# Tuning a minibinder against Cys-tRNA(Pro)/Cys-tRNA(Cys) deacylase

Our target is Cys-tRNA(Pro)/Cys-tRNA(Cys) deacylase: MAEFKTNVMRMLDKEKVPYTPHTYDHGDGAIDGASVAAKMGQDPARVFKTLVTQGAGKSYFVFVVPVLAELDLKKAAKSVGEKSVAMLHVADINKVTGYVRGGCSPLGMKKAYRTVFDRSALAGASIIVSGGRIGYQIELAPEELIRLARADTADIICG

We start from this minibinder: DEARERLVTYLFQEANELVFNFEFDNGRPLTLSEVEELARKYAEKEGLEGYFELIYELHLFYVFFDDFEGVDIYDEEQLYEASEKVKEKYQ

Computed backbone of the complex, before any changes:
Amino acid sequence: MAEFKTNVMRMLDKEKVPYTPHTYDHGDGAIDGASVAAKMGQDPARVFKTLVTQGAGKSYFVFVVPVLAELDLKKAAKSVGEKSVAMLHVADINKVTGYVRGGCSPLGMKKAYRTVFDRSALAGASIIVSGGRIGYQIELAPEELIRLARADTADIICG
Amino acid sequence: DEARERLVTYLFQEANELVFNFEFDNGRPLTLSEVEELARKYAEKEGLEGYFELIYELHLFYVFFDDFEGVDIYDEEQLYEASEKVKEKYQ
């Protein structure tokens, strides 16, 4: 059986970045990051969700935070130099990113957006994020993911 | 309609992968005629010829991404209208 690779996985292969692919059954409709982490028996502190926002200046900004965490919009706005940011409506995800809800990765978006990871991404040896398609995840060194995303790190979660 | 939304989601992810693979393998974006050819070959291969127009529109969306700004892929009219403008613009 041929091994399926998402666009994100092909990008990692090209960059020669080691990663572990994961697949999960999504026939039950549970595709949010927290549900997926629980289903896979993964440590939710190491599974991160990709959130897209629009700043007051109308630019888009990407924030990557633990699946159980809530993005702090004020901290997020400060991290990118905006007066405010607002969560992108789920109906807009595909036309802004080229991904679908539940398959949004910090890598491989159709356009480059300024990206910030919560500083907790660097607290462990690995990070798990979407592979860019529903049913797929990638696990890799957080430093490599942050570098490839050309991202900054900051304290951007509530609490 | 949930059934249509599931089909569009599936076909959009297929278009994403096929377009990405072409650009990755060839080091350049598809031309308009190549998008049509790719979409037609996919529809024929998968036995989805009856959905060719939708498949083609979703491929156009991904290839000419900037020309679809503000377009909801789940809104049949928006997707159709934007696709027609793209086909005229790049013919």
């Amino acid at each position: 059986m041929a091994e399926f690779k998402t666009n994100v996985m092909r990008m990692l292969d090209k960059e020669k970045v080691p990663y572990t692919p994961h697949t999960y059954d999504h026939g039950d409709g549970a595709i949010d990051g927290a549900s997926v982490a629980a289903k896979m028996g993964q440590d939710p502190a190491r599974v991160f969700k990709t959130l897209v926002t629009q700043g007051a200046g109308k630019s888009y900004f990407v924030f990557v935070v633990p699946v159980l965490a809530e993005l702090d919009l004020k901290k997020a706005a400060k991290s990118v130099g905006e007066k405010s940011v607002a969560m992108l409506h789920v109906a807009d995800i595909n036309k802004v990113t080229g991904y679908v809800r539940g398959g949004c990765s910090p890598l491989g978006m159709k356009k480059a957006y300024r990206t910030v990871f919560d500083r907790s991404a660097l607290a462990g040896a690995s990070i798990i994020v979407s592979g860019g398609r529903i049913g797929y995840q990638i696990e890799l060194a957080p430093e490599e993911l942050i570098r490839l995303a050309r991202a900054d790190t900051a304290d951007i979660i509530c609490g | 309609d949930e059934a249509r939304e599931r089909l569009v989601t599936y076909l959009f992810q297929e278009a994403n992968e096929l377009v990405f693979n072409f650009e990755f393998d060839n080091g350049r974006p598809l031309t308009l005629s190549e998008v049509e050819e790719l979409a037609r070959k996919y529809a024929e291969k998968e036995g989805l010829e009856g959905y060719f127009e939708l498949i083609y529109e979703l491929h156009l969306f991904y290839v000419f991404f900037d020309d679809f700004e503000g377009v909801d892929i789940y809104d049949e009219e928006q997707l159709y209208e934007a696709s027609e403008k793209v086909k005229e613009k790049y013919q």

Every structure and binding outcome here is computed rather than measured, so experiments might tell a different story.

## Phenylalanine 20 to isoleucine

Computationally, the variant carrying phenylalanine 20 to isoleucine, in the binder's first helix, binds far less favorably than the starting design, our baseline. Phe20 lies against the target's Asn7, Arg10 and Met11, whereas isoleucine reaches only Asn7. The binder's Asp25 also loses its salt bridge to target Arg10, and its Phe12 leaves target Asn94. A short, branched side chain probably cannot span the surface that the ring covers. We keep phenylalanine.

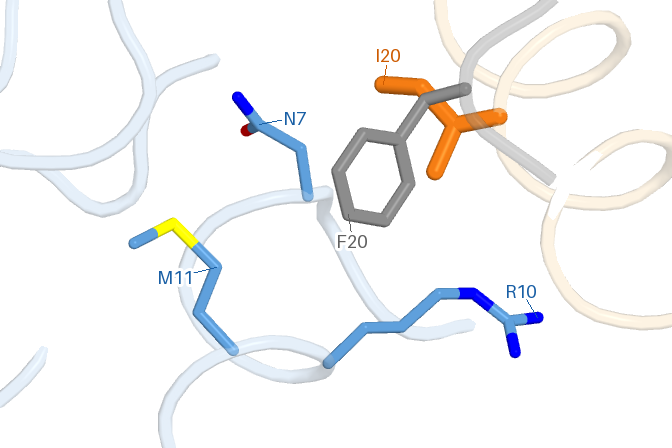
Phenylalanine 20 (gray) to isoleucine (orange), with the target's Asn7, Arg10 and Met11 in blue. Here and below, any dashes link polar atoms that lie close in one sampled model; a bond that most other predictions lack is treated as absent in the text.

## Glutamate 17 to leucine

One turn back along the helix, we try glutamate 17 to leucine. The predicted verdict: a large gain. Both side chains rest on the target's Phe4 and Thr6. Leucine gives up glutamate's hydrogen bond to the backbone of target Asn7, while the binder's Gln13 gains a backbone hydrogen bond with target Arg133. Burying a charge is costly, so a hydrophobic residue plausibly suits this patch better. This variant becomes the baseline.

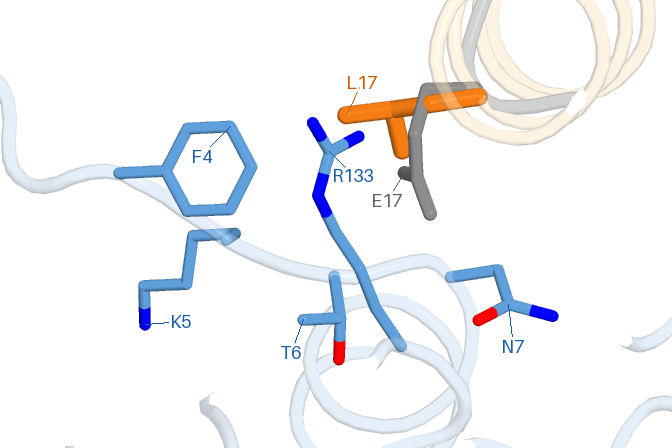
Glutamate 17 to leucine, with the target's Phe4, Lys5, Thr6, Asn7 and Arg133.

## Phenylalanine 20 to histidine

The predicted effect of phenylalanine 20 to histidine, judged against the baseline, is a reduction in binding. Histidine stays against the target's Asn7 but lets go of Arg10 and Met11. A smaller, more polar ring seems a poor substitute here, so Phe20 stays.

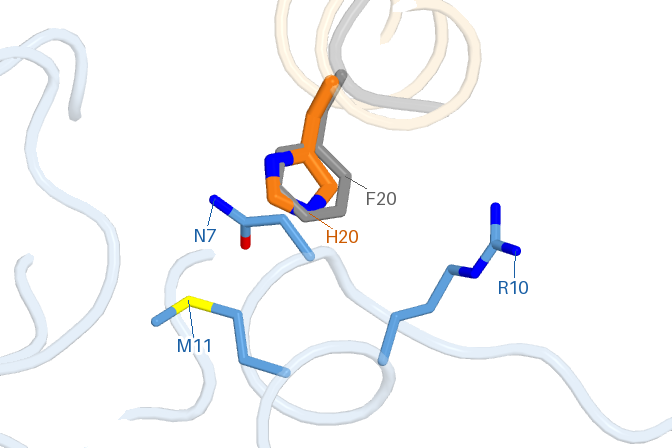
Phenylalanine 20 to histidine, with the target's Asn7, Arg10 and Met11.

## Tyrosine 62 to histidine

If we mutate tyrosine 62 to histidine, in the binder's third helix, binding is expected to improve. Tyrosine leans on the target's Lys110 and makes a backbone hydrogen bond with it. Histidine preserves both interactions, adds a hydrogen bond to that lysine and reaches target Gly98. Its compact ring, able to accept a hydrogen bond, may fit this spot better.

Elsewhere, binder Leu17 settles against target Asn7, while the hydrogen bonds from binder Gln13 to target Arg133 and from binder Asn16 to target Gly98 disappear. His62 joins Leu17 in the baseline.

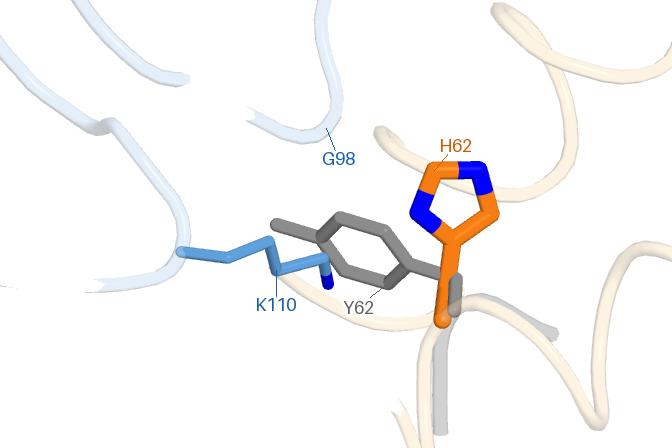
Tyrosine 62 to histidine, with the target's Gly98 and Lys110.

## Phenylalanine 12 to histidine

Computationally, the variant with phenylalanine 12 to histidine, in the first helix, binds less well than the baseline. Phe12 covers the target's Asn94, Gly98, Tyr99 and Val100. Histidine retains the packing against Val100 and instead forms hydrogen bonds to Asn94 and the Gly98 backbone. Binder Leu17 also slips off target Asn7, and binder His62 off target Gly98. The new bonds may not repay the cost of stripping water from a polar ring. We keep Phe12.

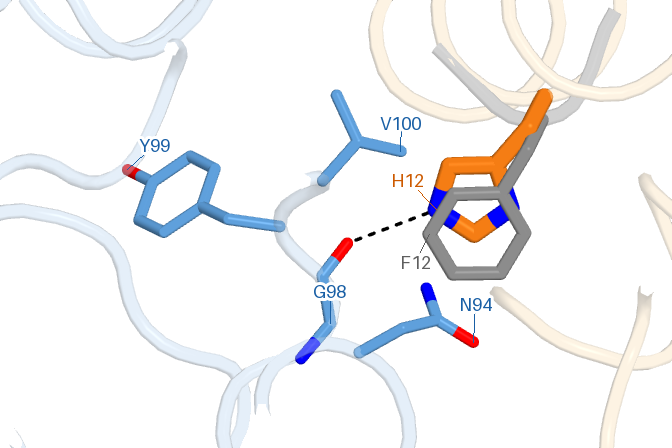
Phenylalanine 12 to histidine, with the target's Asn94, Gly98, Tyr99 and Val100.

## Isoleucine 73 to valine

Now take isoleucine 73 to valine, in a binder loop. The computed verdict: neutral. Isoleucine sits against the target's Asn94, and the shorter valine only grazes it, which suggests that this contact contributes little. The baseline stands.

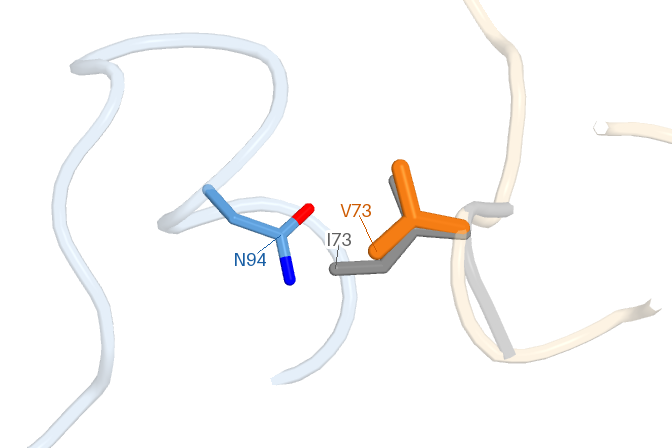
Isoleucine 73 to valine, with the target's Asn94.

## Phenylalanine 61 to glycine

The modelled effect of phenylalanine 61 to glycine, in the third helix, is neutral. In the baseline this ring only brushes the target's Asn94 and Lys95. Glycine makes no lasting contact, and binder Phe12 loses touch with target Tyr99. The ring at 61 appears dispensable, but with nothing gained we leave it in place.

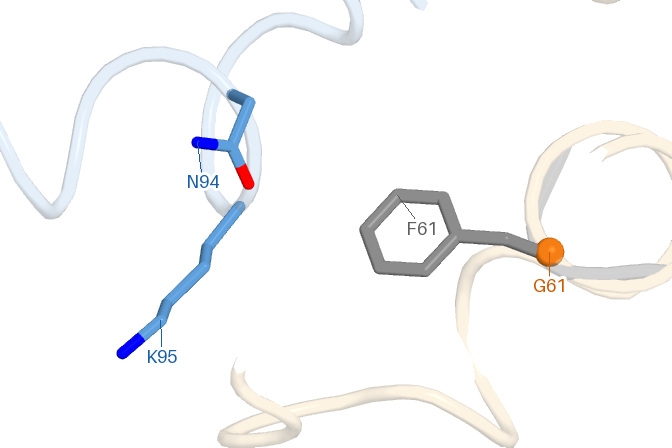
Phenylalanine 61 to glycine, with the target's Asn94 and Lys95.

## Phenylalanine 20 to serine

If we change phenylalanine 20 to serine, binding is predicted to suffer. Where the ring spans the target's Asn7, Arg10 and Met11, serine hardly reaches Asn7, and binder Leu17 loses that residue too. Isoleucine, histidine and serine all give up Arg10 and Met11, pointing to a need for a broad, nonpolar ring. We retain Phe20.

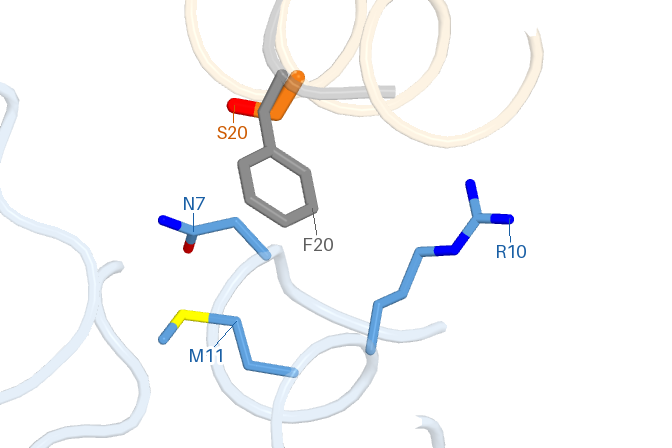
Phenylalanine 20 to serine, with the target's Asn7, Arg10 and Met11.

## Asparagine 21 to arginine

Computationally, the variant carrying asparagine 21 to arginine, next door on the first helix, binds less favorably than the baseline. Asparagine hydrogen-bonds to the target's Arg10. Arginine touches that residue but brings a like charge close, and the salt bridge from binder Asp25 to Arg10 breaks. Other contacts come and go, though repulsion is the likeliest explanation. Asn21 stays.

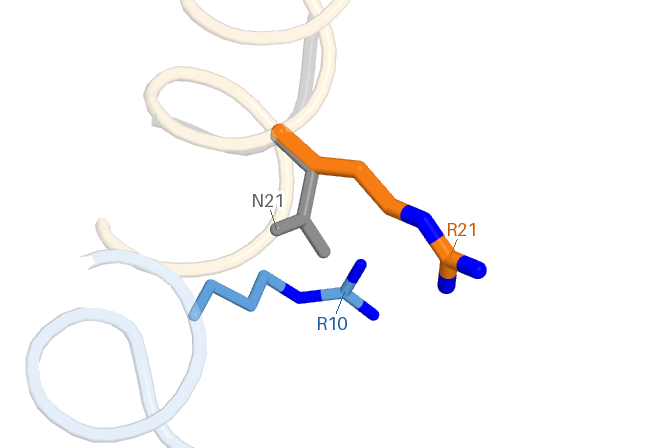
Asparagine 21 to arginine, with the target's Arg10.

## Phenylalanine 61 to leucine

Next we try phenylalanine 61 to leucine. The predicted verdict: little change. The ring's faint contact with the target's Asn94 and Lys95 disappears, and binder Phe65 comes away from target Lys111. As with glycine, position 61 seems to carry little of the interface, and we keep the baseline.

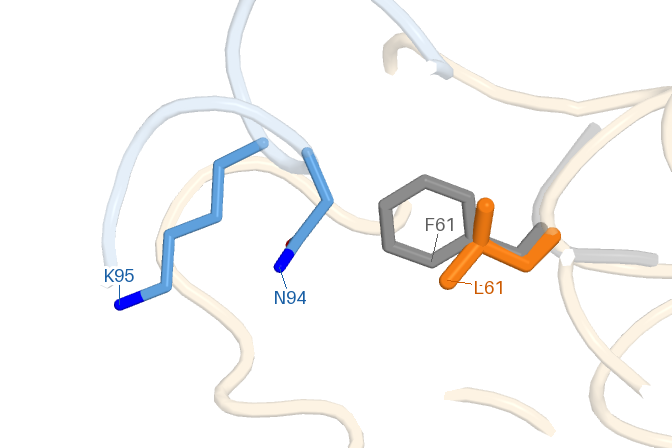
Phenylalanine 61 to leucine, with the target's Asn94 and Lys95.

## Aspartate 72 to serine

The effect of aspartate 72 to serine on computed binding is neutral. Either residue in this binder loop merely skims the target's Lys95. The acid forms no salt bridge there, which may be why its charge is not missed. We do not adopt the mutation.

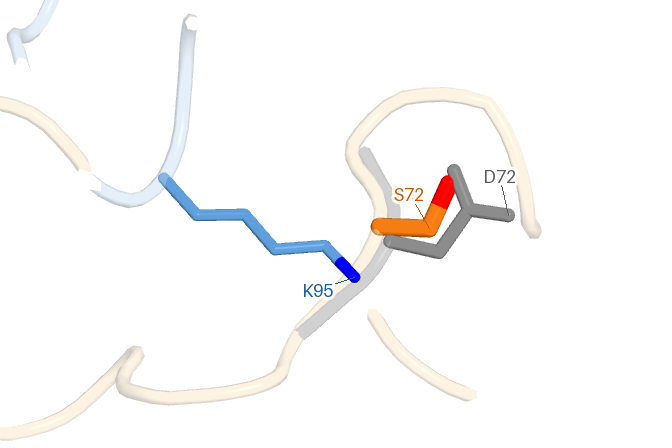
Aspartate 72 to serine, with the target's Lys95.

## Glutamine 13 to arginine

If we mutate glutamine 13 to arginine, in the first helix, binding is expected to be severely compromised. Glutamine nestles against the target's Val100 and Arg133 and hydrogen-bonds to the backbone of its Ile134. Arginine keeps only the Arg133 contact, setting positive charge against positive charge. Binder Phe12 also loses target Tyr99, and binder His62 loses a hydrogen bond to target Lys110. Repulsion and lost contacts probably both contribute. We keep Gln13.

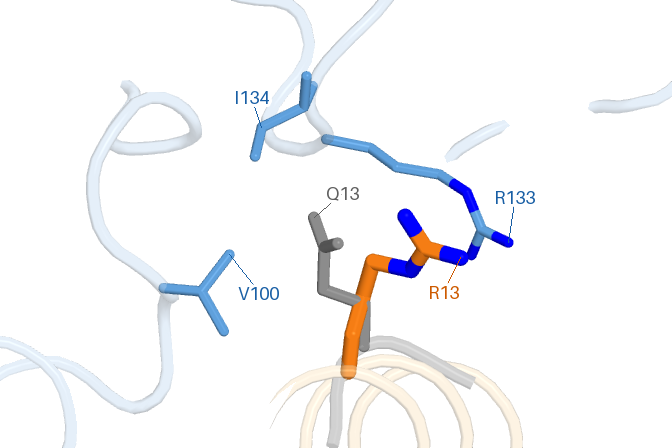
Glutamine 13 to arginine, with the target's Val100, Arg133 and Ile134.

## Phenylalanine 12 to threonine

Computationally, the variant with phenylalanine 12 to threonine binds comparably to the baseline. Of the ring's broad footprint, only a light touch on the target's Val100 remains. As with histidine here, binder Leu17 and His62 lose target Asn7 and Gly98. This time, however, the binder's Asn16 hydrogen-bonds to target Asn7, its Phe61 meets target Asn94, and its Phe65 meets target Thr97. These shifts may compensate, so lost packing alone cannot explain the histidine result. Phe12 remains in the baseline.

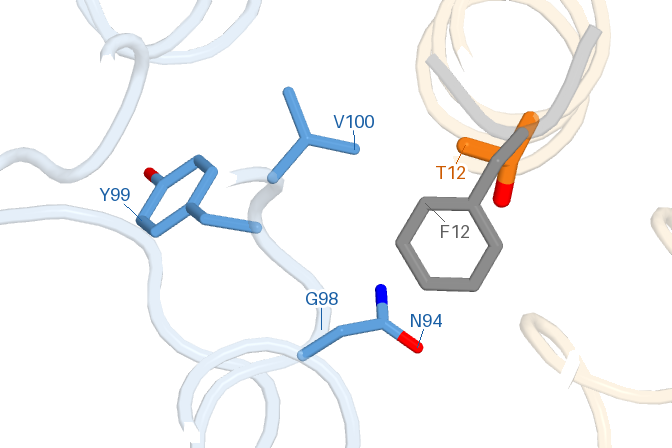
Phenylalanine 12 to threonine, with the target's Asn94, Gly98, Tyr99 and Val100.

## Aspartate 66 to glutamate

Consider aspartate 66 to glutamate, in the loop after the third helix. The modelled verdict: neutral. Both acids form a salt bridge with the target's Lys111, and the longer glutamate also lies along it. The charge pair seems to tolerate either length. We keep Asp66.

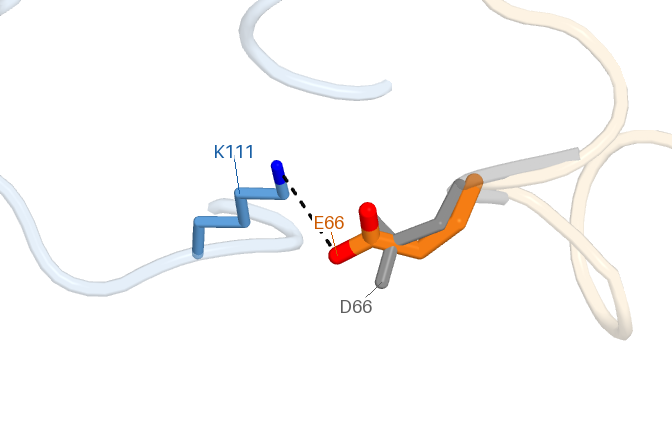
Aspartate 66 to glutamate, with the target's Lys111.

## Aspartate 72 to tyrosine

Judged against the baseline, the predicted effect of aspartate 72 to tyrosine is neutral. The residue trades a glancing contact with the target's Lys95 for packing against its Ala91. Binder Phe61 settles onto target Asn94 and Lys95, while binder His62 loses a hydrogen bond to target Lys110. These changes may cancel out, and the baseline stands.

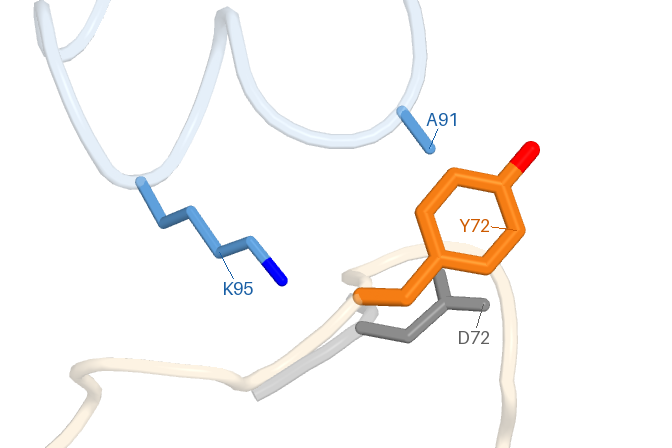
Aspartate 72 to tyrosine, with the target's Ala91 and Lys95.

## Glutamate 14 to aspartate

If we change glutamate 14 to aspartate, in the first helix, binding is expected to stay about the same. The shorter acid still pairs with the target's Arg133, which probably explains the tolerance. The binder's Phe61 and Gly70 pick up contacts with target Lys95, while its Phe20 loses target Arg10. Glu14 stays.

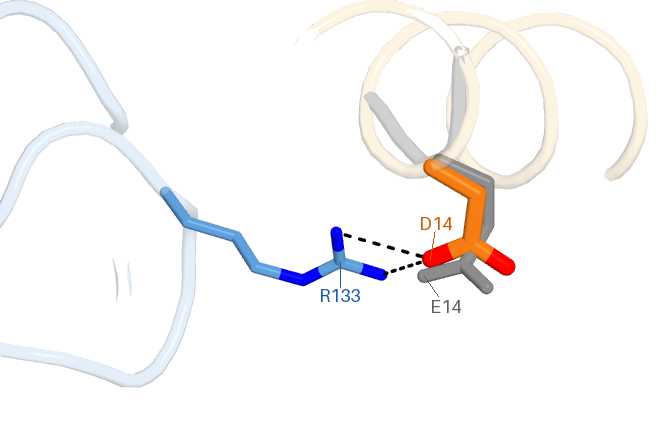
Glutamate 14 to aspartate, with the target's Arg133.

## Leucine 48 to methionine

Computationally, the variant carrying leucine 48 to methionine binds much like the baseline. Neither side chain in this binder loop holds a lasting contact with the target, so swapping one hydrophobic residue for another presumably leaves the interface alone. We keep Leu48.

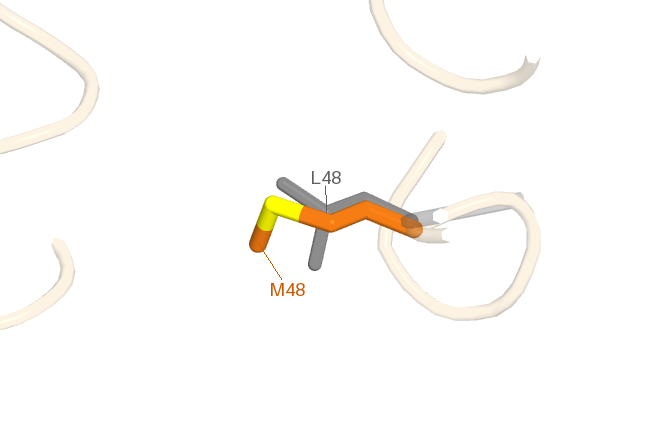
Leucine 48 to methionine, with no target residue near enough to be drawn.

## What this target wants from a binder

The best design overall combines glutamate 17 to leucine with tyrosine 62 to histidine. It is predicted to bind far better than the starting design, and its interface is modelled with confidence.

Here is its sequence: DEARERLVTYLFQEANLLVFNFEFDNGRPLTLSEVEELARKYAEKEGLEGYFELIYELHLFHVFFDDFEGVDIYDEEQLYEASEKVKEKYQ

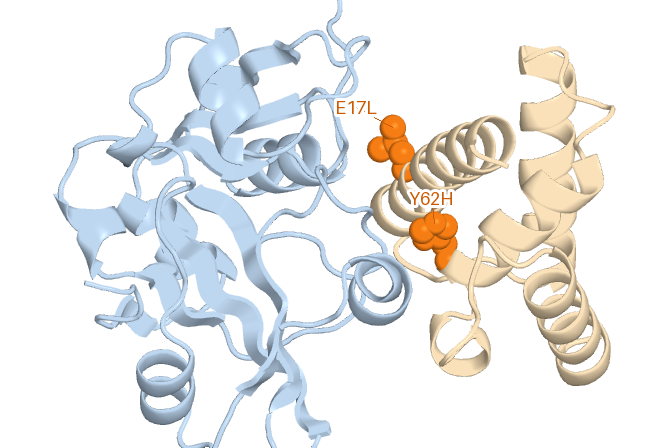
The whole complex, with the target pale blue, the binder pale orange, and the binder's mutated Leu17 and His62 side chains as orange spheres.

The predictions favor an interface carried largely by the binder's first helix. They favor hydrophobic leucine at 17, against the target's Phe4 and Thr6, and phenylalanine at 20, across its Asn7, Arg10 and Met11. Near the target's Arg133 and Arg10, they favor the binder's neutral hydrogen-bonding Gln13 and Asn21, with its acids at 14 and 25 supplying salt bridges.

Further along the binder, they prefer histidine to tyrosine at 62, facing target Lys110, and accept either acid at 66, facing target Lys111. Binder Thr9, Phe24 and Phe65 also touch the target, but no variant tests them. Position 12 accepts phenylalanine or threonine, and the mutations tried at 48, 61, 72 and 73 make little difference.

What the predictions disfavor is arginine at 13 or 21, beside the target's own arginines, histidine at 12, and a smaller side chain in place of the binder's Phe20.